The starting design is a nanobody directed at an antibiotic biosynthesis monooxygenase domain protein from Cyanobacteriota. It sits with all three complementarity-determining regions (CDRs) against a surface formed by helices, a loop and a strand.

Target sequence: MVNTKIRVLARVVAHPGKEEKLKALLLEIVEATRKEPGCITYELLQSPAIPTEFAFVAEWESEQAWRVHLDSAHIQQAFLEGEELFASPPDIRHYVLLA

Starting nanobody: EVQLVESGGGVVQPGGSLRLSCAASGFSFGFYVMYWYRQAAGIERELIASIYPSGATQYVDSVKGRFTISRDNSENTMYLQMNSLRAEDTGLYYCAKASKYIYGPSIIKNPDVDVWGQGTLVTVSS

Predicted structure:
Amino acid sequence: MVNTKIRVLARVVAHPGKEEKLKALLLEIVEATRKEPGCITYELLQSPAIPTEFAFVAEWESEQAWRVHLDSAHIQQAFLEGEELFASPPDIRHYVLLA
Amino acid sequence: EVQLVESGGGVVQPGGSLRLSCAASGFSFGFYVMYWYRQAAGIERELIASIYPSGATQYVDSVKGRFTISRDNSENTMYLQMNSLRAEDTGLYYCAKASKYIYGPSIIKNPDVDVWGQGTLVTVSS
């Protein structure tokens, strides 16, 4: 469990009219995150029905690697830049794979 | 300008209750973990309760079950309901803002605080 790979789901919602600016910010996050130690996959999704809604789907080698990522300078800067873009605080959850 | 202003302190007998408020301004209140700390005379400030953007809460053992932290993001205000007060609860109570986004509850550590309030005095005496 402690050394188990984890999956991360994060839901990020833009204010109406801020979708393109948020998308640009999130794409920068993807590029930088894929280079981080312990990142296995890191994908960004956008809802075709609700264009303000984005999601990250990720896999990390460990919870520790993922927590280092959350504390990283580029993620913390992205949270600061995103304060005016996010309609609500990002909903971030992590899981272990069962099946 | 980020400001935190505490209110609601006072003198109360053991077993009594108080409700503290922390009015916040100058930042996106709902995005940050907010904290209550207390400081007894001659002791360093002690983290006693945390509340996350999700509404999840954490408490130190000495206040668990007696104190309740809450927040109203529409009013940019955090609260601390203190019940069953004891003499050892006497001190200055500070609200504090996390310096960065924190995902969610984990083992409580000494967090990085960005901004402190001025404090509100709670005196529990018979």
């Amino acid at each position: 469990m402690v050394n188990t790979k984890i999956r991360v789901l994060a839901r990020v919602v833009a204010h109406p009219g801020k979708e393109e600016k948020l998308k640009a910010l999130l794409l920068e996050i993807v590029e930088a995150t894929r280079k981080e130690p312990g990142c296995i996959t890191y994908e960004l999704l956008q809802s075709p029905a609700i264009p303000t809604e984005f999601a990250f789907v990720a896999e990390w080698e460990s919870e520790q690697a993922w927590r280092v990522h959350l504390d990283s300078a580029h993620i913390q800067q992205a949270f600061l830049e995103g304060e005016e873009l996010f309609a609500s605080p990002p909903d971030i959850r992590h899981y272990v794979l069962l099946a | 300008e980020v400001q935190l202003v505490e209110s609601g302190g006072g003198v109360v007998q053991p077993g009594g209750s108080l409700r503290l408020s922390c009015a916040a301004s100058g930042f996106s209140f709902g995005f940050y973990v907010m904290y209550w700390y207390r400081q007894a005379a001659g002791i360093e400030r002690e983290l006693i309760a945390s509340i996350y953007p999700s509404g999840a809460t954490q408490y130190v053992d000495s206040v668990k079950g007696r104190f309740t932290i809450s927040r109203d993001n529409s009013e940019n205000t955090m609260y601390l309901q203190m019940n069953s007060l004891r003499a050892e609860d006497t001190g200055l109570y500070y609200c504090a803002k996390a310096s960065k986004y924190i995902y969610g509850p984990s083992i409580i550590k000494n967090p990085d605080v960005d901004v402190w309030g001025q404090g509100t005095l709670v005196t529990v005496s018979s």

Residues are numbered sequentially along each chain, without an antibody numbering scheme. In CDR1, Phe31 rests against target Phe86, Ser88 and Pro89, while Tyr32 packs against and hydrogen-bonds to target Glu83. Pro53 of CDR2 also meets target Pro89. In CDR3, Lys100 and Tyr101 mainly engage the helices, and Tyr103 lies between helix and strand. All structures, and the effect of every substitution, are computational predictions rather than measurements.

## Candidate 1: p.Tyr101Arg

Arginine replaces binder Tyr101, which packs against target Phe79 and hydrogen-bonds both to the backbone of Pro90 and, through its own backbone, to Gln76. The substitution is predicted to weaken binding. No reliable binding arrangement emerges, possibly because a flexible, charged chain is a poor substitute for a ring beside target Phe79.

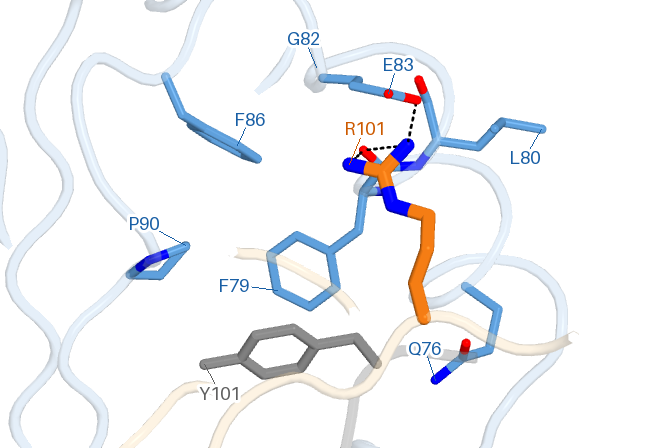
Binder p.Tyr101Arg near target Gln76, Phe79 and Pro90, with the old side chain gray, the new one orange and target residues blue. Here and below, any dashes link polar atoms that lie close in one sampled model; the description keeps to bonds found in a majority of the models.

## Candidate 2: p.Tyr103Asp

Binder Tyr103, which contacts target Trp66, Leu70 and Ile92 and hydrogen-bonds to His94, becomes aspartate. This is expected to hurt, and the nanobody cannot be placed with confidence. A short carboxylate would probably cover little of this hydrophobic patch and be costly to remove from water.

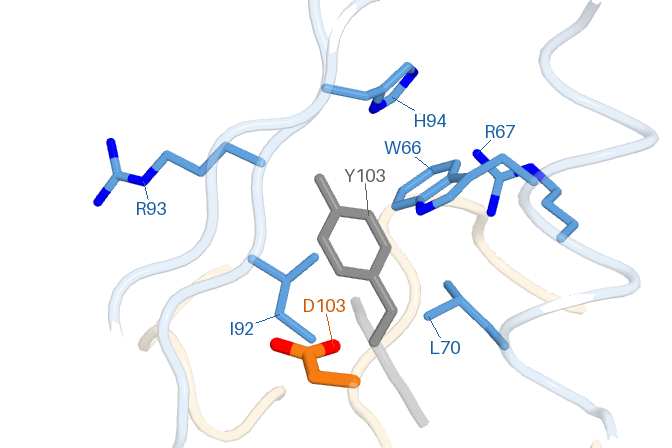
Binder p.Tyr103Asp with target Trp66, Leu70, Ile92 and His94.

## Candidate 3: p.Pro53Leu

In CDR2, leucine takes the place of Pro53, which lies against target Pro89. The change is predicted to be damaging and leaves the docking uncertain. Both residues are nonpolar, so proline's compactness or its restraint of the backbone may be what matters.

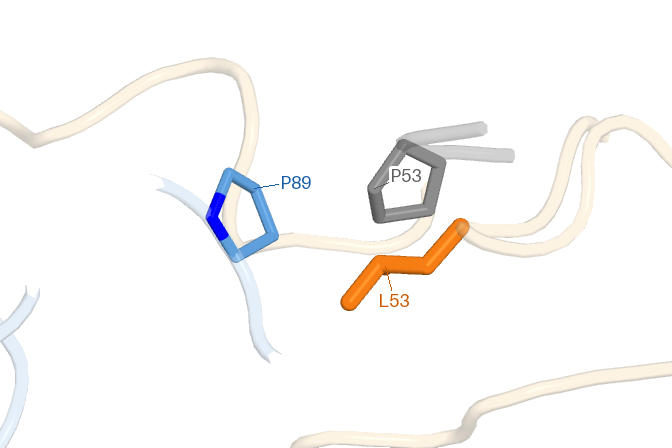
Binder p.Pro53Leu beside target Pro89.

## Candidate 4: p.Gly30Trp, p.Lys100Asp, p.Tyr101Trp

Tryptophan replaces both binder Gly30, which grazes target Pro89, and binder Tyr101, the partner of target Gln76, Phe79 and Pro90. Aspartate replaces binder Lys100, which forms a salt bridge with target Asp71 and leans on Gln76. Together these are predicted to diminish binding, with no dependable geometry for the complex. Charge repulsion and crowding are both plausible, but the contributions cannot be separated.

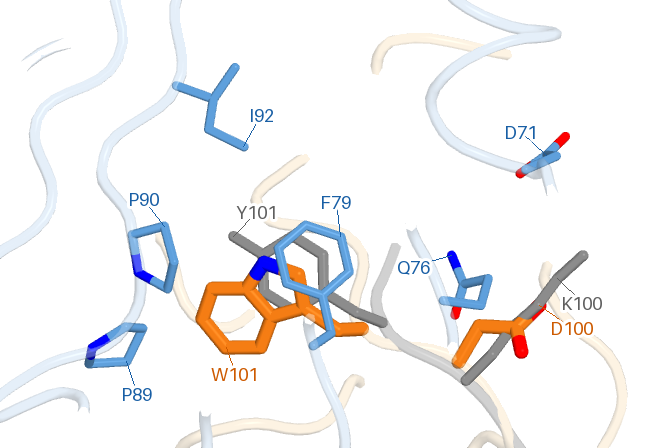
Binder p.Tyr101Trp and p.Lys100Asp superimposed on the earlier design's pose, near target Asp71, Gln76 and Phe79.

## Candidate 5: p.Phe31Asn

Binder Phe31, whose ring meets target Phe86, Ser88 and Pro89, is exchanged for asparagine. Binding is predicted to weaken relative to the starting design. The new contacts are uncertain, but a small polar amide presumably cannot cover this largely nonpolar loop as a phenyl ring does.

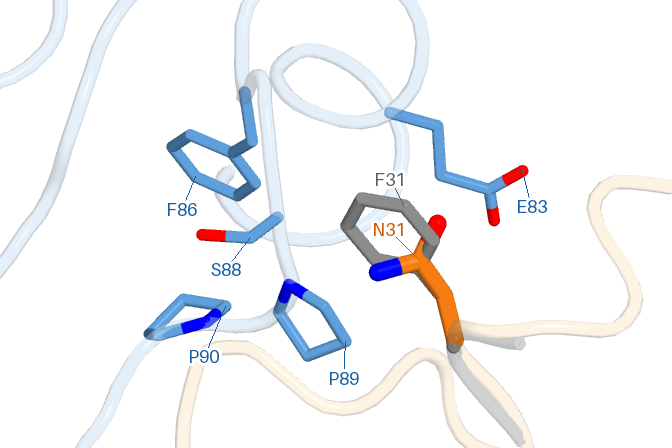
Binder p.Phe31Asn overlaid on the earlier design's pose, with target Phe86, Ser88 and Pro89.

## Candidate 6: p.Lys100Leu

Here binder Lys100, paired with target Asp71 and touching Gln76, becomes leucine. The substitution is expected to hurt, so the starting sequence remains the best design so far. No convincing placement is found. Leucine offers hydrocarbon surface but no charge, which suggests that lysine's charge or reach is useful in this setting.

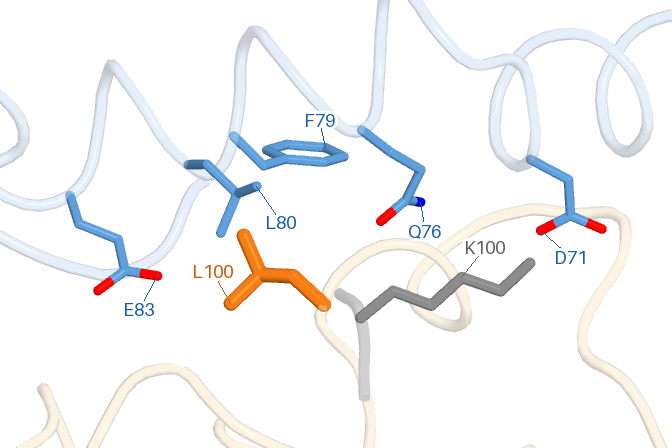
Binder p.Lys100Leu superimposed on the earlier design's pose, near target Asp71 and Gln76.

## Candidate 7: p.Tyr103Phe

This substitution keeps the ring of binder Tyr103, which meets target Trp66, Leu70 and Ile92, but removes the hydroxyl available to bond with target His94. It is predicted to be advantageous, and Phe103 is carried forward.

The ring now contacts target Leu70, Phe79 and Ile92. Binder Tyr101 gains packing against target Gln76 and Leu80 and a hydrogen bond to Glu83, while binder Tyr32 and Lys100 lose their packing against target Glu83 and Gln76, respectively. Without its hydroxyl, the ring may settle more easily among hydrophobic residues, letting the loop adjust.

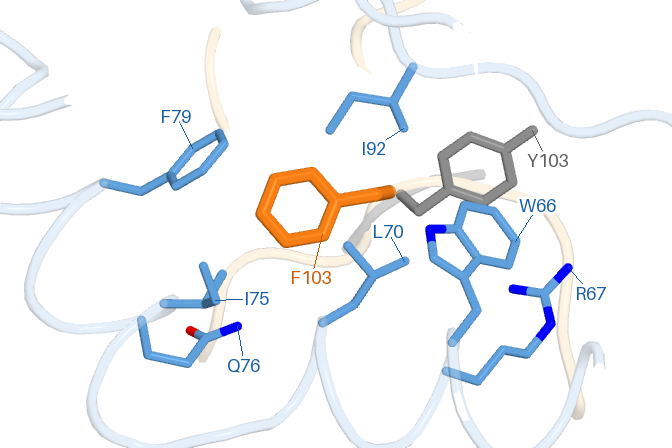
Binder p.Tyr103Phe among target Trp66, Leu70, Phe79 and Ile92.

## Candidate 8: p.Tyr101Trp

In the best design so far, binder Tyr101 lies along target Gln76, Phe79, Leu80 and Glu83, hydrogen-bonding to Glu83 and, through its backbone, to Gln76. Replacing it with tryptophan is predicted to diminish binding. The backbone bond survives, and the indole contacts target Phe79, Glu83, Phe86 and Pro90. This apparently does not repay the loss of the Glu83 bond and the Leu80 contact.

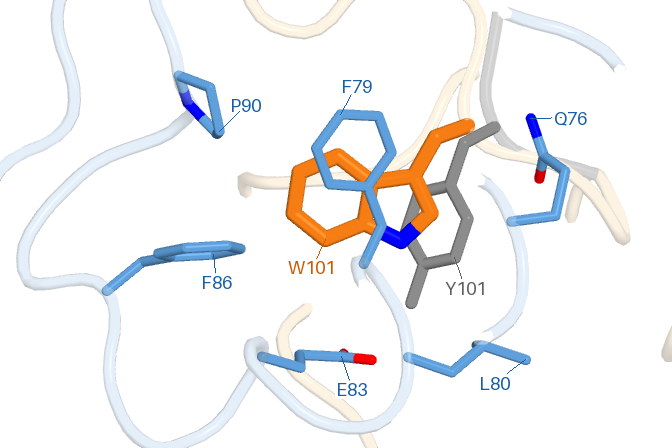
Binder p.Tyr101Trp with target Phe79, Leu80, Glu83 and Phe86.

## Candidate 9: p.Tyr101Arg

Arginine again replaces binder Tyr101, now alongside Phe103, where the tyrosine spans the target helix from Gln76 to Glu83. The result is predicted to be severely damaging, and no trustworthy complex is obtained. Although arginine could in principle pair with target Glu83, complementary charge seems unable to stand in for the aromatic ring.

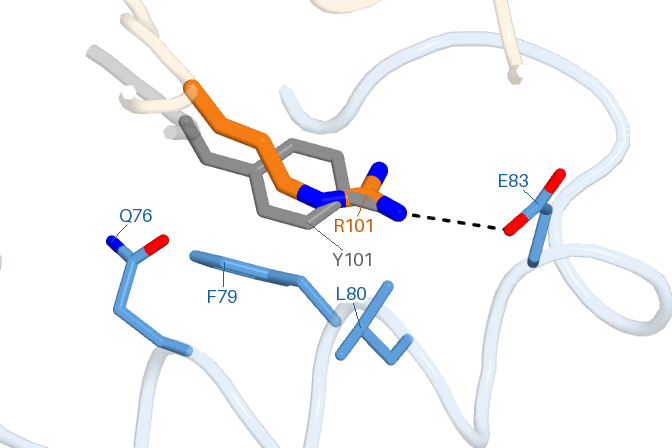
Binder p.Tyr101Arg against target Gln76, Phe79, Leu80 and Glu83.

## Candidate 10: p.Gly104Val

Binder Gly104, which only brushes target Arg67, becomes valine. This is predicted to strengthen binding greatly, and Val104 joins Phe103 in the best design so far. The valine nestles against target Trp66, Leu70 and Ile92, and binder Phe31 gains contact with target Glu83. The likely explanation is that a side chain here covers hydrophobic surface that glycine leaves open, on the patch originally contacted by binder Tyr103.

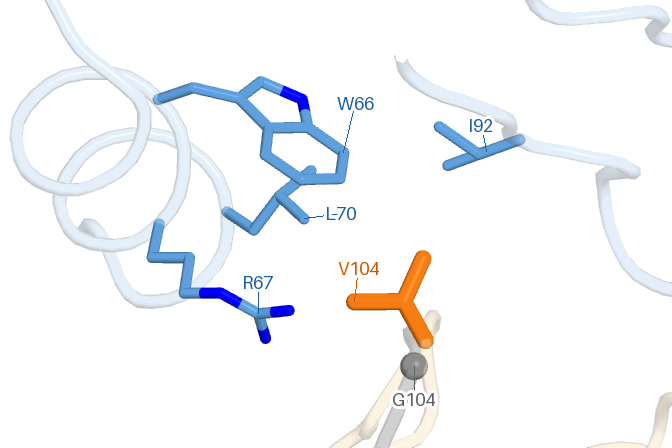
Binder p.Gly104Val with target Trp66, Arg67, Leu70 and Ile92.

## Candidate 11: p.Gly30Lys, p.Tyr52Phe, p.Val104Tyr

Binder Gly30, at the fringe of target Pro89, becomes lysine, and binder Tyr52, which has no stable target contact, becomes phenylalanine. Tyrosine replaces binder Val104 against target Trp66, Leu70 and Ile92. The combination is predicted to boost binding, and all three substitutions are kept.

Tyr104 retains the valine's partners and adds target Arg67, whereas binder Lys30 only skims target Ala87 and Pro89, and binder Phe52 remains unengaged. Binder Phe103 trades target Leu70 and Ile75 for Pro89 and forms a backbone-to-backbone hydrogen bond with Ile92. Binder Lys100 regains target Gln76, while Phe31 leaves target Ser88. The contacts make Tyr104 a plausible contributor, but no variant isolates it.

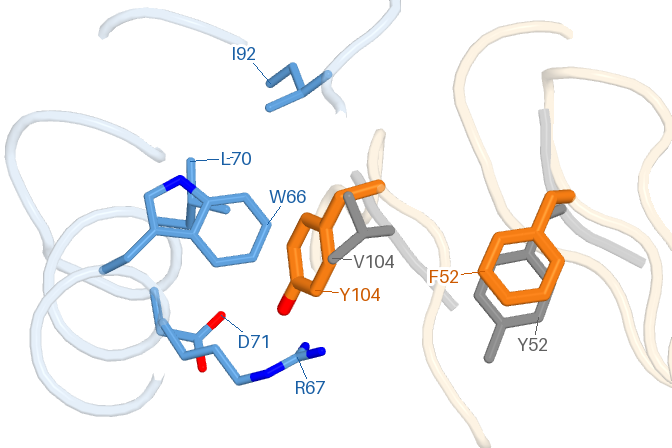
Binder p.Val104Tyr and p.Tyr52Phe, shown with target Trp66, Arg67, Leu70 and Ile92.

## Candidate 12: p.Ser28Phe, p.Phe103Tyr, p.Ser106Asn

Binder Ser28, now hydrogen-bonded to target Glu83, becomes phenylalanine, and binder Ser106, which scarcely reaches target Arg67, becomes asparagine. Binder Phe103, set against target Phe79, Pro89, Pro90 and Ile92, reverts to tyrosine. The set is expected to hurt and is not retained.

Phe28 contacts target Glu83 and Glu84, Asn106 meets target Arg67, and Tyr103 keeps the ring contacts but loses the backbone bond to target Ile92. Binder Tyr104 and Pro105 also part from target Ile92 and Arg93, respectively. A looser fit along the strand may be responsible, though no single substitution can be blamed.

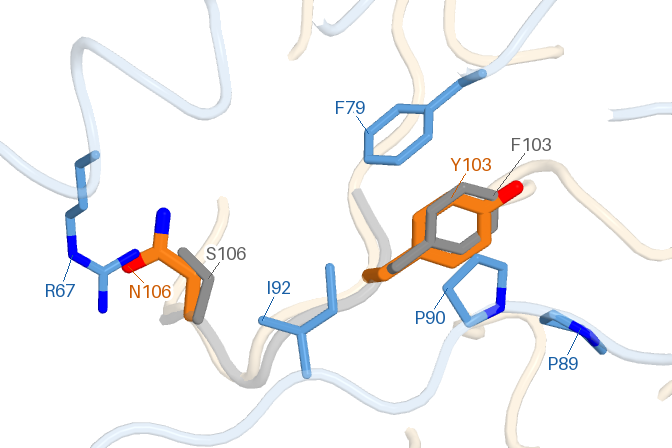
Binder p.Phe103Tyr and p.Ser106Asn with target Arg67, Phe79, Pro90 and Ile92.

## Candidate 13: p.Tyr101Ile

Isoleucine replaces binder Tyr101, whose ring runs along target Gln76, Phe79, Leu80 and Glu83. Binding is predicted to weaken sharply. Ile101 preserves the backbone bond to target Gln76 but packs only against Leu80, and binder Phe103 loses target Pro89 and its bond to Ile92. New CDR1 contacts, including a bond from Lys30 to the backbone of target Phe86, do not compensate. Hydrophobicity alone appears insufficient without tyrosine's reach and hydroxyl.

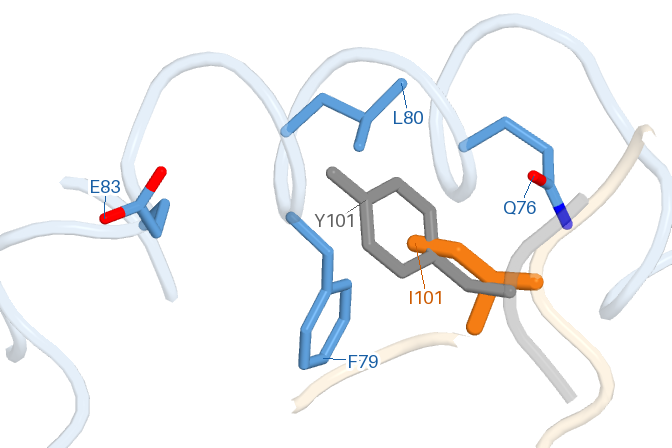
Binder p.Tyr101Ile beside target Gln76, Phe79, Leu80 and Glu83.

## Candidate 14: p.Phe31Met

Binder Phe31, now touching target Glu83, Phe86 and Pro89, is changed to methionine. This is predicted to be damaging. Met31 contacts target Phe86 and Pro90, and binder Tyr32 takes over from Ser28 in bonding to target Glu83. Binder Phe103 again loses target Pro89 and the Ile92 bond. Taken with the asparagine variant, this suggests that the target loop prefers a flat, rigid ring.

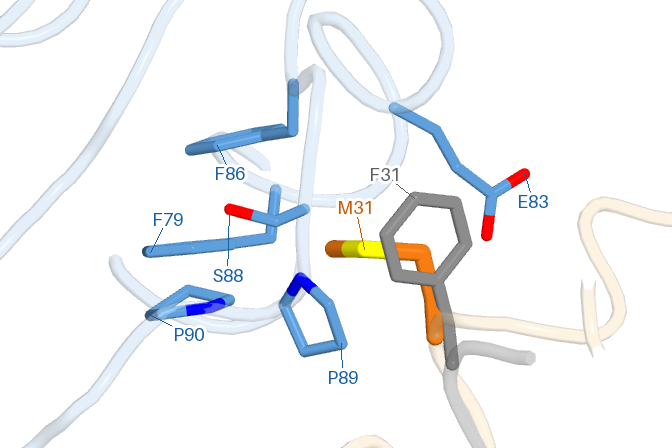
Binder p.Phe31Met with target Glu83, Phe86, Pro89 and Pro90.

## Candidate 15: p.Ser106Thr

Threonine adds a methyl group at binder Ser106, which makes only glancing contact with target Arg67. The substitution is predicted to diminish binding substantially. Thr106 is just as peripheral, and the only interaction lost is the backbone bond between binder Phe103 and target Ile92. Branching might disturb the conformation of CDR3, but the contacts do not explain so large an effect.

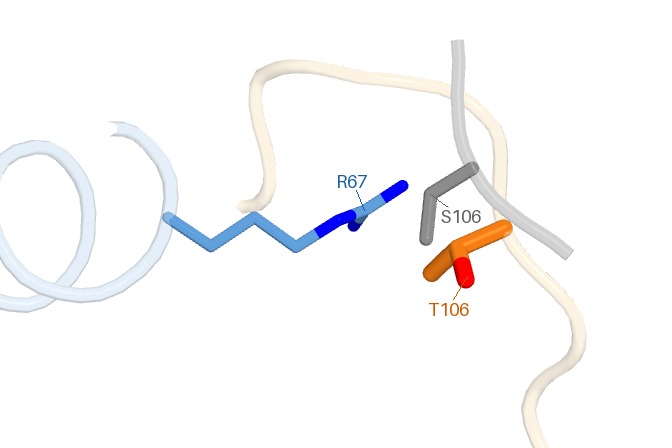
Binder p.Ser106Thr near target Arg67.

## Candidate 16: p.Ser28Phe

Binder Ser28, a hydrogen-bond partner of target Glu83, becomes phenylalanine, this time alone. The change is expected to hurt considerably. The ring lies against target Glu83 and Glu84, while binder Phe31 gains target Ser88 and binder Tyr32 bonds to Glu83. Binder Phe103 loses target Pro89, Pro90 and the Ile92 bond. A bulky nonpolar group probably suits this acidic edge poorly, although it is unclear why the penalty is milder in candidate 12.

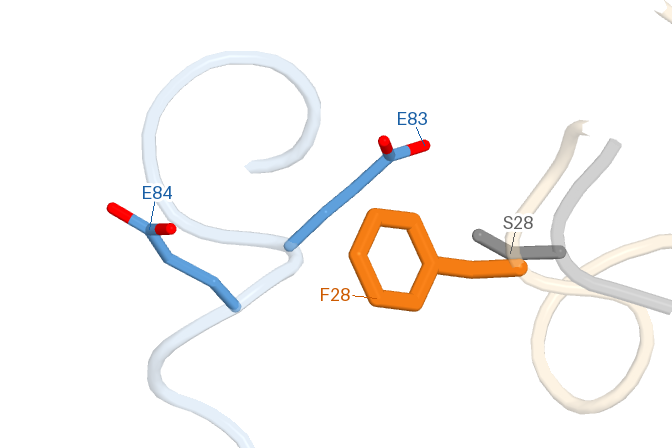
Binder p.Ser28Phe beside target Glu83 and Glu84.

## Candidate 17: p.Lys30Gly, p.Tyr101Arg, p.Tyr104Gly

Glycine returns at binder Lys30, which skims target Ala87 and Pro89, and at binder Tyr104, which covers target Trp66, Arg67, Leu70 and Ile92. Arginine replaces binder Tyr101 along the target helix from Gln76 to Glu83. The combination is predicted to be highly damaging, and the nanobody's position is unresolved. Losing both aromatic side chains is a likely cause, consistent with candidates 9 and 10, but their shares are unknown.

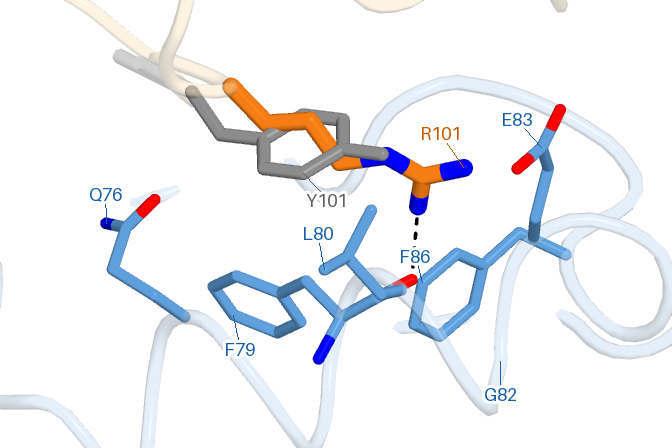
Binder p.Tyr101Arg with target Gln76, Phe79, Glu83 and Phe86.

## The preferred design and its interface

Candidate 11 is the best overall and is predicted to bind far more strongly than the starting design, with a confidently modelled interface. It carries p.Gly30Lys, p.Tyr52Phe, p.Tyr103Phe and p.Gly104Tyr.

Final sequence: EVQLVESGGGVVQPGGSLRLSCAASGFSFKFYVMYWYRQAAGIERELIASIFPSGATQYVDSVKGRFTISRDNSENTMYLQMNSLRAEDTGLYYCAKASKYIFYPSIIKNPDVDVWGQGTLVTVSS

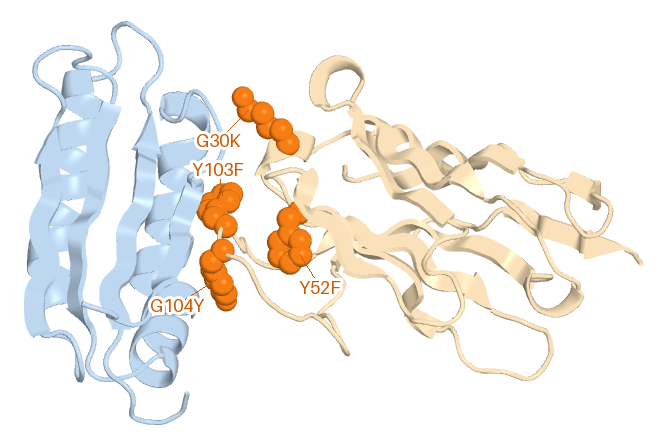
The whole final complex, with the target pale blue, the binder pale orange and side chains that differ from the start as orange spheres.

The predictions favor an aromatic CDR3 spread across the target's hydrophobic face. Binder position 101 is best served by tyrosine, which combines packing against target Phe79 and Leu80 with a hydrogen bond to Glu83. Position 103 prefers phenylalanine, with its backbone bonded to target Ile92, an interaction missing from several poorer variants. Position 104 needs a side chain that covers target Trp66, Leu70 and Ile92, as valine and tyrosine both do.

Around this core, the predictions favor binder Phe31 and Pro53 against the target loop at Pro89, a small hydrogen-bonding serine at position 28, and serine at 106. Lysine is preferred to leucine at binder position 100 in the starting design, although its salt bridge is not among the final contacts. Binder Pro105 touches target Arg93 but is untested, and the individual value of binder Lys30 and Phe52 is unknown.

The predictions argue against arginine, isoleucine or tryptophan at binder position 101, aspartate at 103, glycine at 104, loss of the ring at 31, and extra bulk at 28, 53 or 106.